Editing a nanobody against a LysR-type helix-turn-helix protein

The surface covered by this nanobody was mostly helical, a patch of nonpolar side chains bordered by charged ones. It belonged to an HTH LysR-type domain-containing protein from a Clostridiales bacterium. Every structure and outcome described here was computed, and nothing was measured.

Target sequence: MYTKVRVTLRNDDCEHEGHGFGRGIELLLAGVERHGSLNRAAKEMGMAYSKAWRIIKQAEEEFHIELLSRDGPHGSTLTEEGRVLFGRYVEMLHAAEQGALAVFDKYYKDIR

Starting nanobody: EVQLVESGGGLVQAGGSLRLSCVASGITGLFHYQAWYRQPPGNERDWVATIYVFVIYYADSVKGRFTVSRDNAKNTLYLQMNSLEPEDTATYYCWDDLYDIWGQGTLVTVSS

Predicted starting complex, target first:
Amino acid sequence: MYTKVRVTLRNDDCEHEGHGFGRGIELLLAGVERHGSLNRAAKEMGMAYSKAWRIIKQAEEEFHIELLSRDGPHGSTLTEEGRVLFGRYVEMLHAAEQGALAVFDKYYKDIR
Amino acid sequence: EVQLVESGGGLVQAGGSLRLSCVASGITGLFHYQAWYRQPPGNERDWVATIYVFVIYYADSVKGRFTVSRDNAKNTLYLQMNSLEPEDTATYYCWDDLYDIWGQGTLVTVSS
Repeated sequence: MYTKVRVTLRNDDCEHEGHGFGRGIELLLAGVERHGSLNRAAKEMGMAYSKAWRIIKQAEEEFHIELLSRDGPHGSTLTEEGRVLFGRYVEMLHAAEQGALAVFDKYYKDIR
Repeated sequence: EVQLVESGGGLVQAGGSLRLSCVASGITGLFHYQAWYRQPPGNERDWVATIYVFVIYYADSVKGRFTVSRDNAKNTLYLQMNSLEPEDTATYYCWDDLYDIWGQGTLVTVSS
């Protein structure tokens, strides 16, 4: 038995159509950090480039920031705003995981 | 095959510095945590620091003295240790959460 946590950041001034900043964007941005390319990040996830692009643009619109910038002819890097938001997301995810594990261990520690 | 190999340990005087390396082979992807742990002689293994992408967490006992970095092109995790104290004497291990694998360790001895 194990526990798994997901966190989604939403902008509270956004309409119901937004999807926020969640696992999909986390993985895409991690991939861009490794590869310097959204296309290669999407390929690593088994995701079409057009879908990856749409996911990023929807989050940029929801949070009113740029997450990626161009880096050379065919590359991308995280913006400073993108790095800050990613770091805050990871911190929130870590805190939520610690909270869930504390409760999980209270009831299921001897089963693990 | 997946392996982690630590190096850079040795004997150093108190107040000195040392840089540890952990070279990973056979590890792919960016969706996992890597960490440094240490085991003082006759004691349990203690957490030192964790990295996820570019987000880094430190144990309180090493904050401000130890710095983690990673070179993704070389698939190498580093631990820069400054202002070393005798209490830092331990075998240092790197760990990868995706494969739940440890290196063999590298011994650091800090003399008075």

Residues were numbered sequentially along each chain, without an antibody numbering scheme. At the start, the binder's CDR2 residues Tyr52 to Val55 gathered around target Phe86, while Phe31 in CDR1 lay against target Leu27. All edits were made in the binder, and each mutant was compared with its parent, the best design up to that point.

The first mutant combined Leu30 to Gln with Val53 to Leu. Leu30 had only grazed target Ala30, Gly31, Arg34 and Glu44, whereas Val53 had packed against target Ala30, Glu33 and Phe86. When these edits were introduced, predicted binding improved, and the mutant became the parent. Gln30 brushed Arg34, and Leu53 kept the valine's partners. The binder also shifted, bringing its Tyr33 against target Leu93 and into a hydrogen bond with target Glu97, while its Phe54 left target Leu78. The new seating may explain the gain, but neither edit could be credited alone.

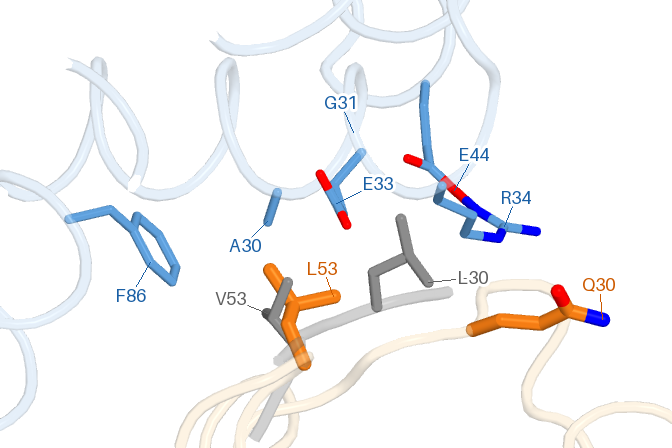
Val53 to Leu and Leu30 to Gln near target Ala30, Glu33, Arg34 and Phe86, with old side chains gray, new ones orange and target residues blue. These views use one predicted model apiece and draw its polar contacts as dashes; the text counts only contacts that most of the models share.

Next came Tyr33 to His with Leu53 to Tyr. Tyr33 had touched target Leu93 and Glu97, and Leu53 target Ala30, Glu33 and Phe86. The binder with these edits underperformed the parent in the prediction. It shifted position, and His33 found no stable partner. Tyr53 kept Ala30 and hydrogen-bonded to target Arg34 but left Glu33 and Phe86. Histidine may have been too short to reach Glu97, though either edit could have been responsible.

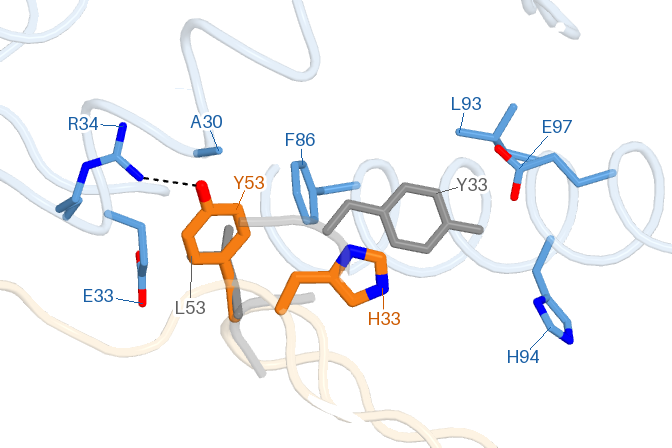
Leu53 to Tyr and Tyr33 to His, with target Ala30, Arg34, Phe86, Leu93 and Glu97.

Phe54 to Tyr added a hydroxyl to a ring that rested on target Glu33, Arg83 and Phe86. The predicted result was parity in affinity. Tyr54 kept those contacts and hydrogen-bonded to the Arg83 backbone, but binder Tyr33 lost its bond to target Glu97, so the changes may have canceled.

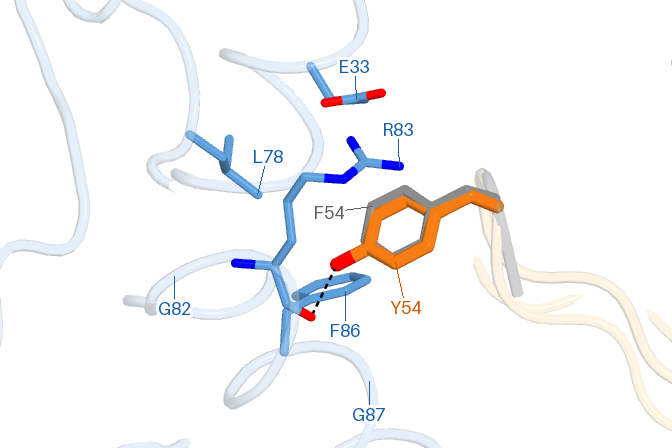
Phe54 to Tyr, with target Glu33, Arg83 and Phe86.

Tyr57 to Leu replaced a CDR2 ring that lay against target Glu91. Making this edit sent predicted binding sharply up, and it was carried forward. Leu57 packed against both Glu91 and target His94, and binder Phe54 regained target Leu78, although some contacts elsewhere lapsed, including that of binder Tyr37 with target Leu101. The smaller, branched side chain probably fitted more comfortably against this helix.

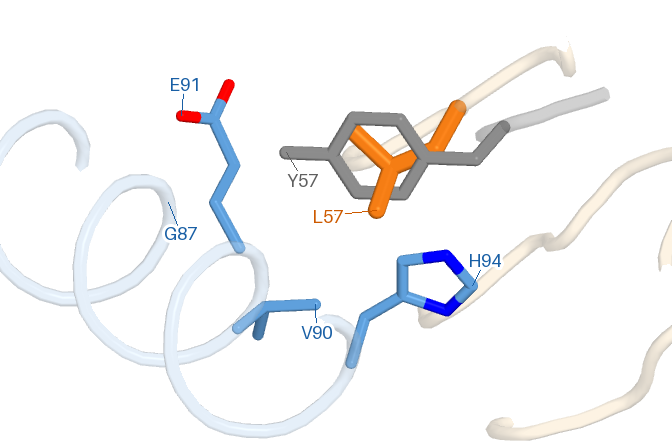
Tyr57 to Leu, with target Val90, Glu91 and His94.

Tyr33 to Arg changed the CDR1 residue that touched target Leu93 and hydrogen-bonded to target Glu97. In silico, affinity improved over the parent, and this mutant took its place. Arg33 still packed on Leu93 and now formed a salt bridge with Glu97. Arginine probably suited the site because its long stem could cover a nonpolar neighbor while its positive tip met the carboxylate. The gain came despite binder Asp97 losing a salt bridge to target Lys4.

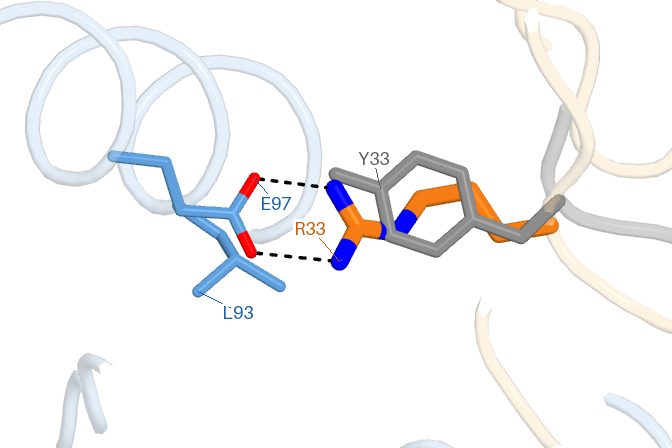
Tyr33 to Arg, with target Leu93 and Glu97.

Leu53 to Phe enlarged the side chain lying on target Ala30, Glu33 and Phe86. With this edit in the parent, predicted binding held steady. Phe53 exchanged Phe86 for target Arg34, apparently an even trade, and leucine stayed.

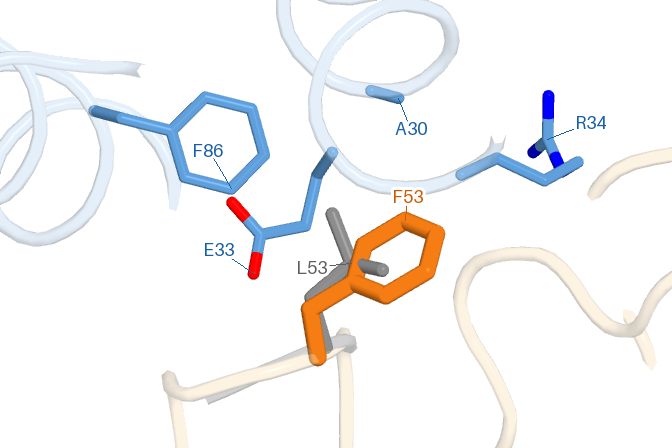
Leu53 to Phe, with target Ala30, Glu33, Arg34 and Phe86.

Tyr52 to Phe removed the hydroxyl from a residue that hydrogen-bonded to target Glu26 and packed against it and target Ala30, Phe86 and Val90. The binder with this edit matched the parent in modelled affinity. Phe52 kept all the packing without the hydrogen bond, suggesting that the bond contributed little. A polar contact often only repays the cost of taking its partners out of water.

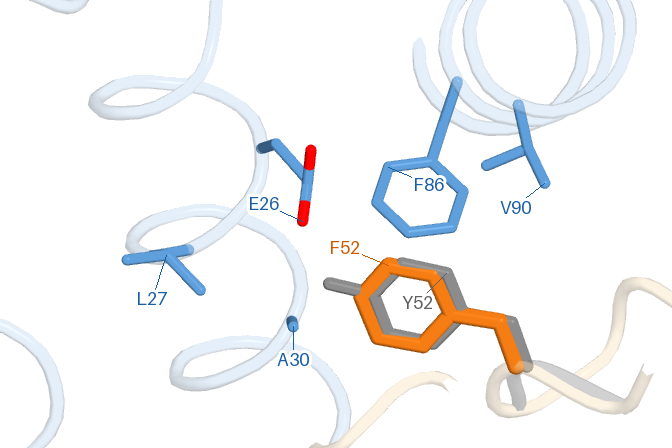
Tyr52 to Phe, with target Glu26, Ala30, Phe86 and Val90.

Phe31 to Leu altered a residue that by now leaned on target Arg34. The calculation gave neither a gain nor a loss in affinity. Leu31 leaned on the same arginine, so the contact did not seem to require a ring.

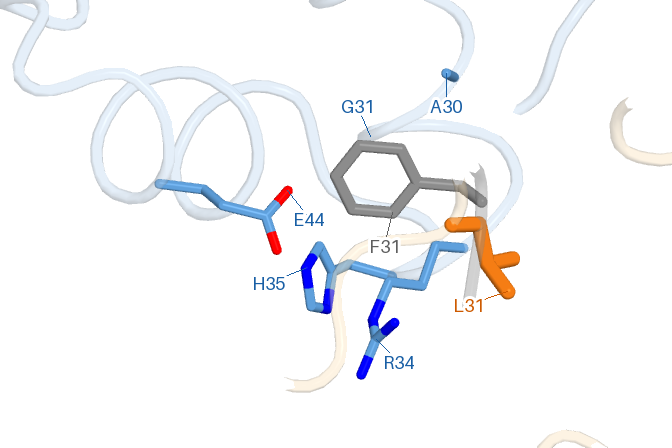
Phe31 to Leu, with target Ala30, Gly31 and Arg34.

Leu53 to Glu put a charge where leucine had met target Ala30, Glu33 and Phe86. With this change made, predicted binding stayed put. Glu53 kept Ala30 and Glu33, lost Phe86 and formed a salt bridge with target Arg34. The charge pair may have made up for the lost nonpolar packing.

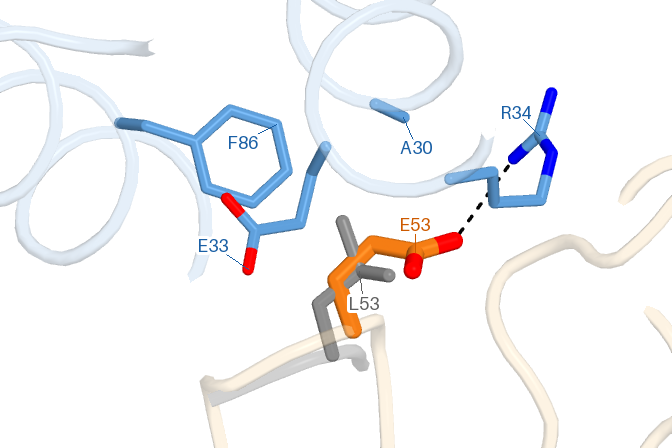
Leu53 to Glu, with target Ala30, Glu33, Arg34 and Phe86.

Phe31 to Leu and Phe54 to Tyr were then combined. Phe31 had touched target Arg34, and Phe54 target Glu33, Leu78, Arg83 and Phe86. Computed affinity was on par with the parent. Leu31 retained Arg34, while Tyr54 again bonded to the Arg83 backbone but gave up Leu78. Edits that had been neutral separately remained so together.

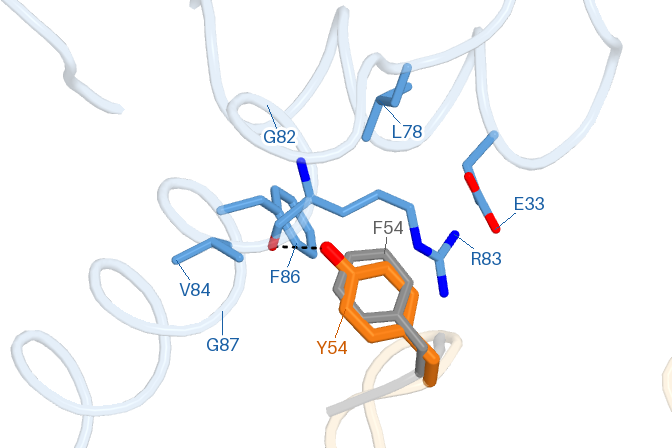
Phe54 to Tyr, with target Glu33, Leu78, Arg83 and Phe86.

Another mutant paired Phe31 to Ile with Asp97 to His. Phe31 had rested on target Arg34, and Asp97, in CDR3, had formed a salt bridge with target Arg23 while sitting near the like charge of target Glu26. When both edits were introduced, predicted binding was essentially unchanged. Ile31 touched target Ala30 as well as Arg34, and His97 merely grazed target Glu97. Losing an attraction and a repulsion together may have left little net effect.

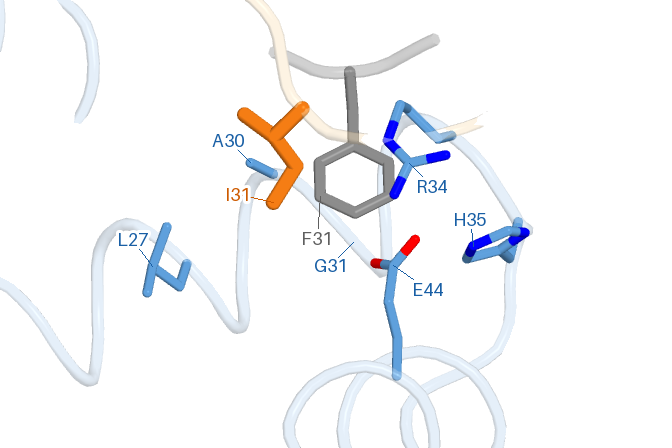
Phe31 to Ile, with target Leu27, Ala30 and Arg34.

Asp97 to Gln, made alone, removed the charge that lay near target Arg23 and Glu26. This binder was predicted to equal the parent. Gln97 made no lasting target contact, while binder Val55 and Leu57 picked up target Gly87 and Val90, respectively, and binder Trp47 left target Gln98. The salt bridge appeared dispensable.

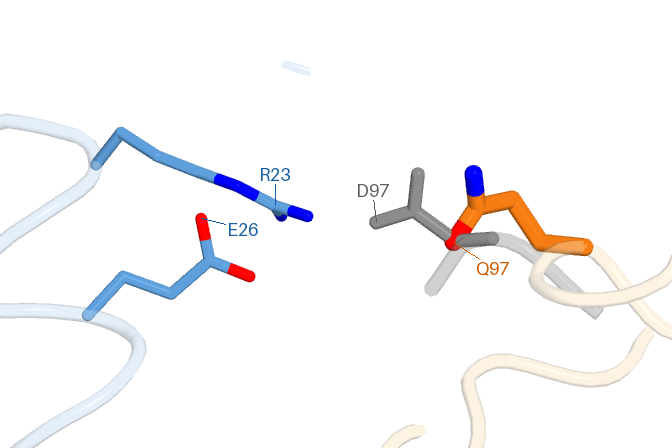
Asp97 to Gln, with target Arg23 and Glu26.

Asp97 to Glu lengthened the same acidic side chain beside target Arg23 and Glu26. The outcome was again parity in predicted affinity. The glutamate kept the bridge to Arg23 and avoided Glu26. That looked like a better arrangement, and the contacts did not explain why it brought no benefit.

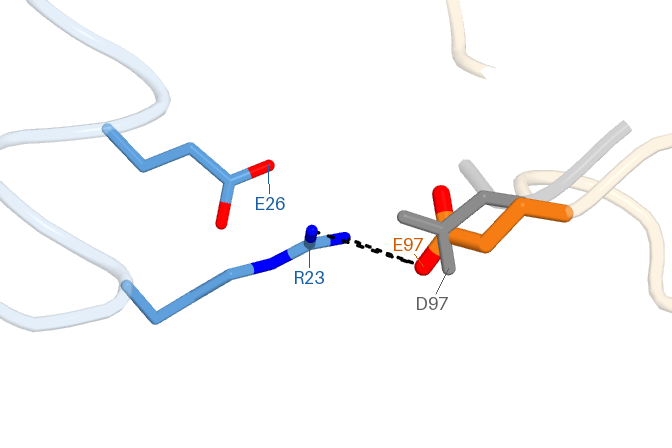
Asp97 to Glu, with target Arg23 and Glu26.

Gln30 to Glu placed an acid at a position that only skimmed target Arg34. Making the edit left expected binding where it was. Glu30 formed no persistent contact, so a nearby opposite charge was evidently not enough to produce a salt bridge.

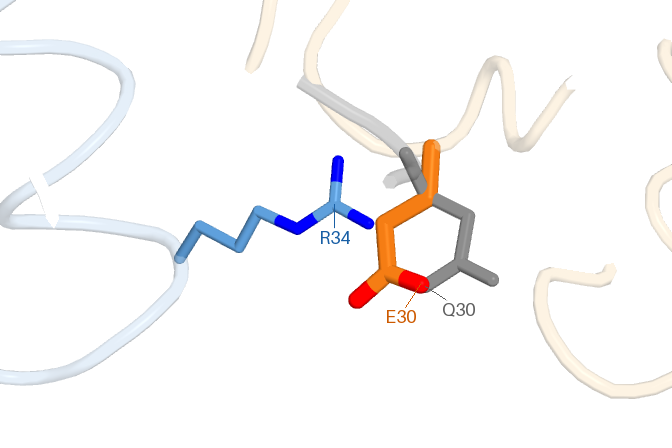
Gln30 to Glu, with target Arg34.

Arg33 to Leu was made together with Tyr52 to Trp. Arg33 had engaged target Leu93 and Glu97, and Tyr52 target Glu26, Ala30, Phe86 and Val90. In silico, affinity fell far below that of the parent. Leu33 lost steady contact with the target, whereas Trp52 still hydrogen-bonded to Glu26 and packed against Ala30, Phe86 and Val90. Loss of the arginine's contacts was the likelier cause, but the bulk of tryptophan was never tested separately and may have contributed.

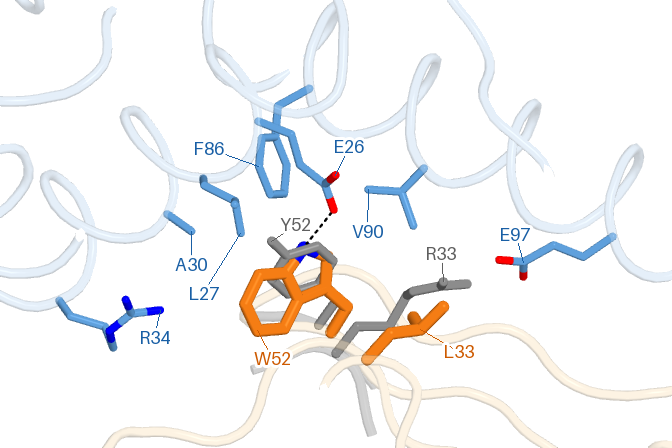
Tyr52 to Trp and Arg33 to Leu, with target Glu26, Phe86, Val90 and Glu97.

Gln30 to Phe was paired with Leu98 to Glu in CDR3. Gln30 had brushed target Arg34, and Leu98 had made glancing contact with target Arg23 and Leu27. With these edits in the parent, modelled binding held steady. Phe30 found no stable partner and Glu98 only grazed Arg23, so both positions were probably too peripheral to matter much.

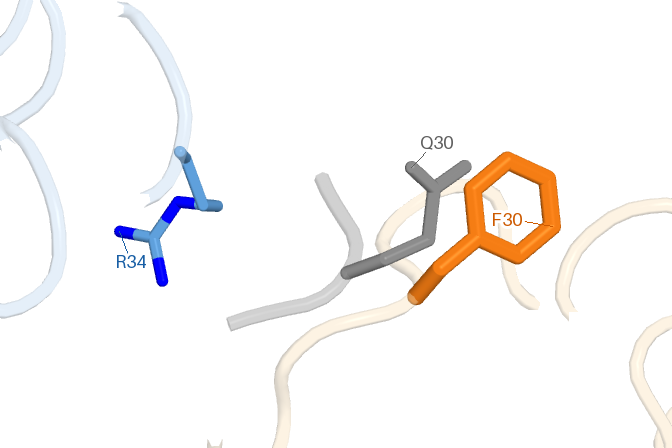
Gln30 to Phe, with target Arg34.

Tyr52 to Asp put a short acid in place of the ring that bonded to target Glu26 and covered target Ala30, Phe86 and Val90. The binder with this edit matched the parent in the prediction. Asp52 still touched Phe86 and Val90 but sat near the like charge of Glu26. New backbone hydrogen bonds, between binder Gly29 and target Arg34 and between binder Asp97 and target Arg23, may have compensated.

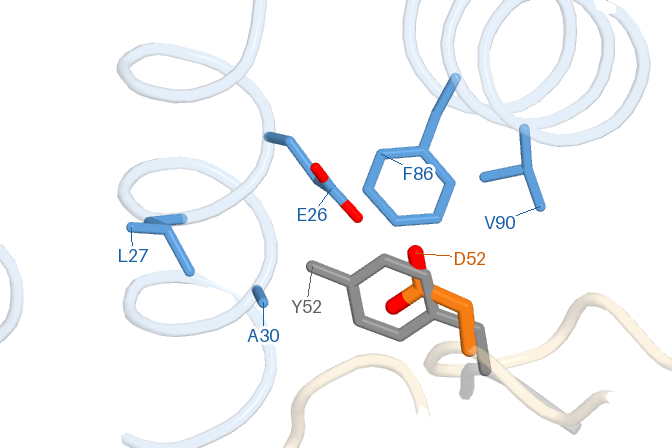
Tyr52 to Asp, with target Glu26, Ala30, Phe86 and Val90.

Tyr52 to Glu set a longer acid among the tyrosine's partners, target Glu26, Ala30, Phe86 and Val90. Predicted affinity remained level. Glu52 packed against Phe86 and Glu26 despite sharing the latter's charge, and binder Asp97 regained its salt bridge with target Lys4. The contacts did not fully explain this tolerance of an acid beside an acid.

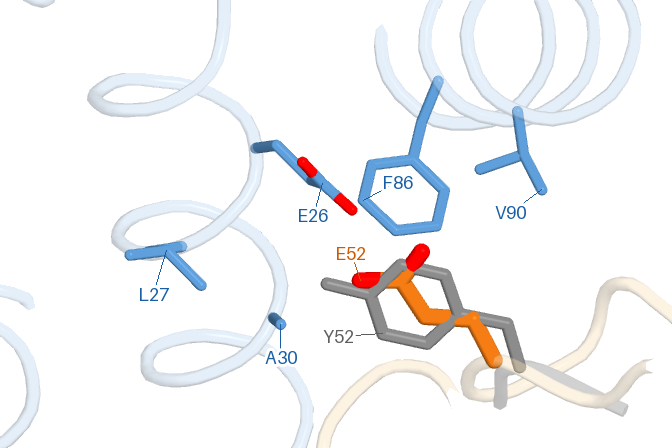
Tyr52 to Glu, with target Glu26, Ala30, Phe86 and Val90.

The best design overall carried Leu30 to Gln, Tyr33 to Arg, Val53 to Leu and Tyr57 to Leu. Its interface was modelled with confidence, and it was predicted to bind far better than the starting nanobody.

Final nanobody: EVQLVESGGGLVQAGGSLRLSCVASGITGQFHRQAWYRQPPGNERDWVATIYLFVILYADSVKGRFTVSRDNAKNTLYLQMNSLEPEDTATYYCWDDLYDIWGQGTLVTVSS

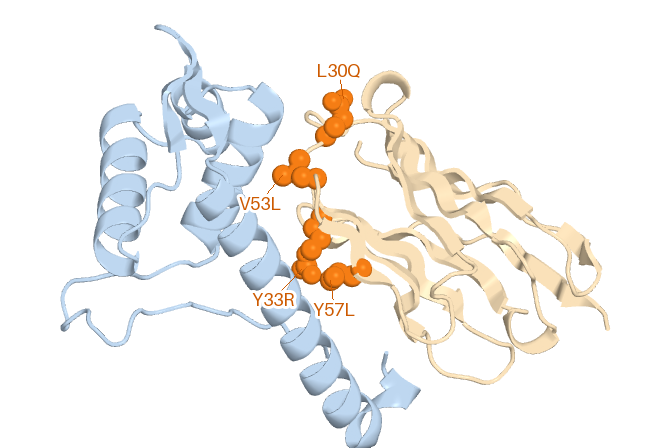
The whole final complex, with the target pale blue, the binder pale orange and the side chains that differ from the start as orange spheres.

For this target, the predictions favored a binder with CDR2 residues 52 to 55 spread over the patch around target Ala30, Phe86 and Val90, supported by framework Trp47 on target His94 and Gln98 and framework Glu44 paired with target Lys109. The clearest preferences were at binder position 57, where leucine fitted target Glu91 and His94 much better than tyrosine, and position 33, where a long, positive side chain reached both target Leu93 and Glu97.

Other binder positions were more permissive. Position 54 accepted either Phe or Tyr, position 53 Leu, Phe or Glu, position 52 Tyr, Phe or an acid, and position 31 each nonpolar residue tried. Extra polar bonds at 53 and 54 brought no predicted gain, nor did changes of charge at 30, 97 and 98. The main thing the predictions argued against was a shorter, uncharged residue at 33 that lost touch with target Glu97, although both such mutants also carried a larger aromatic residue at 52 or 53, which warranted caution too.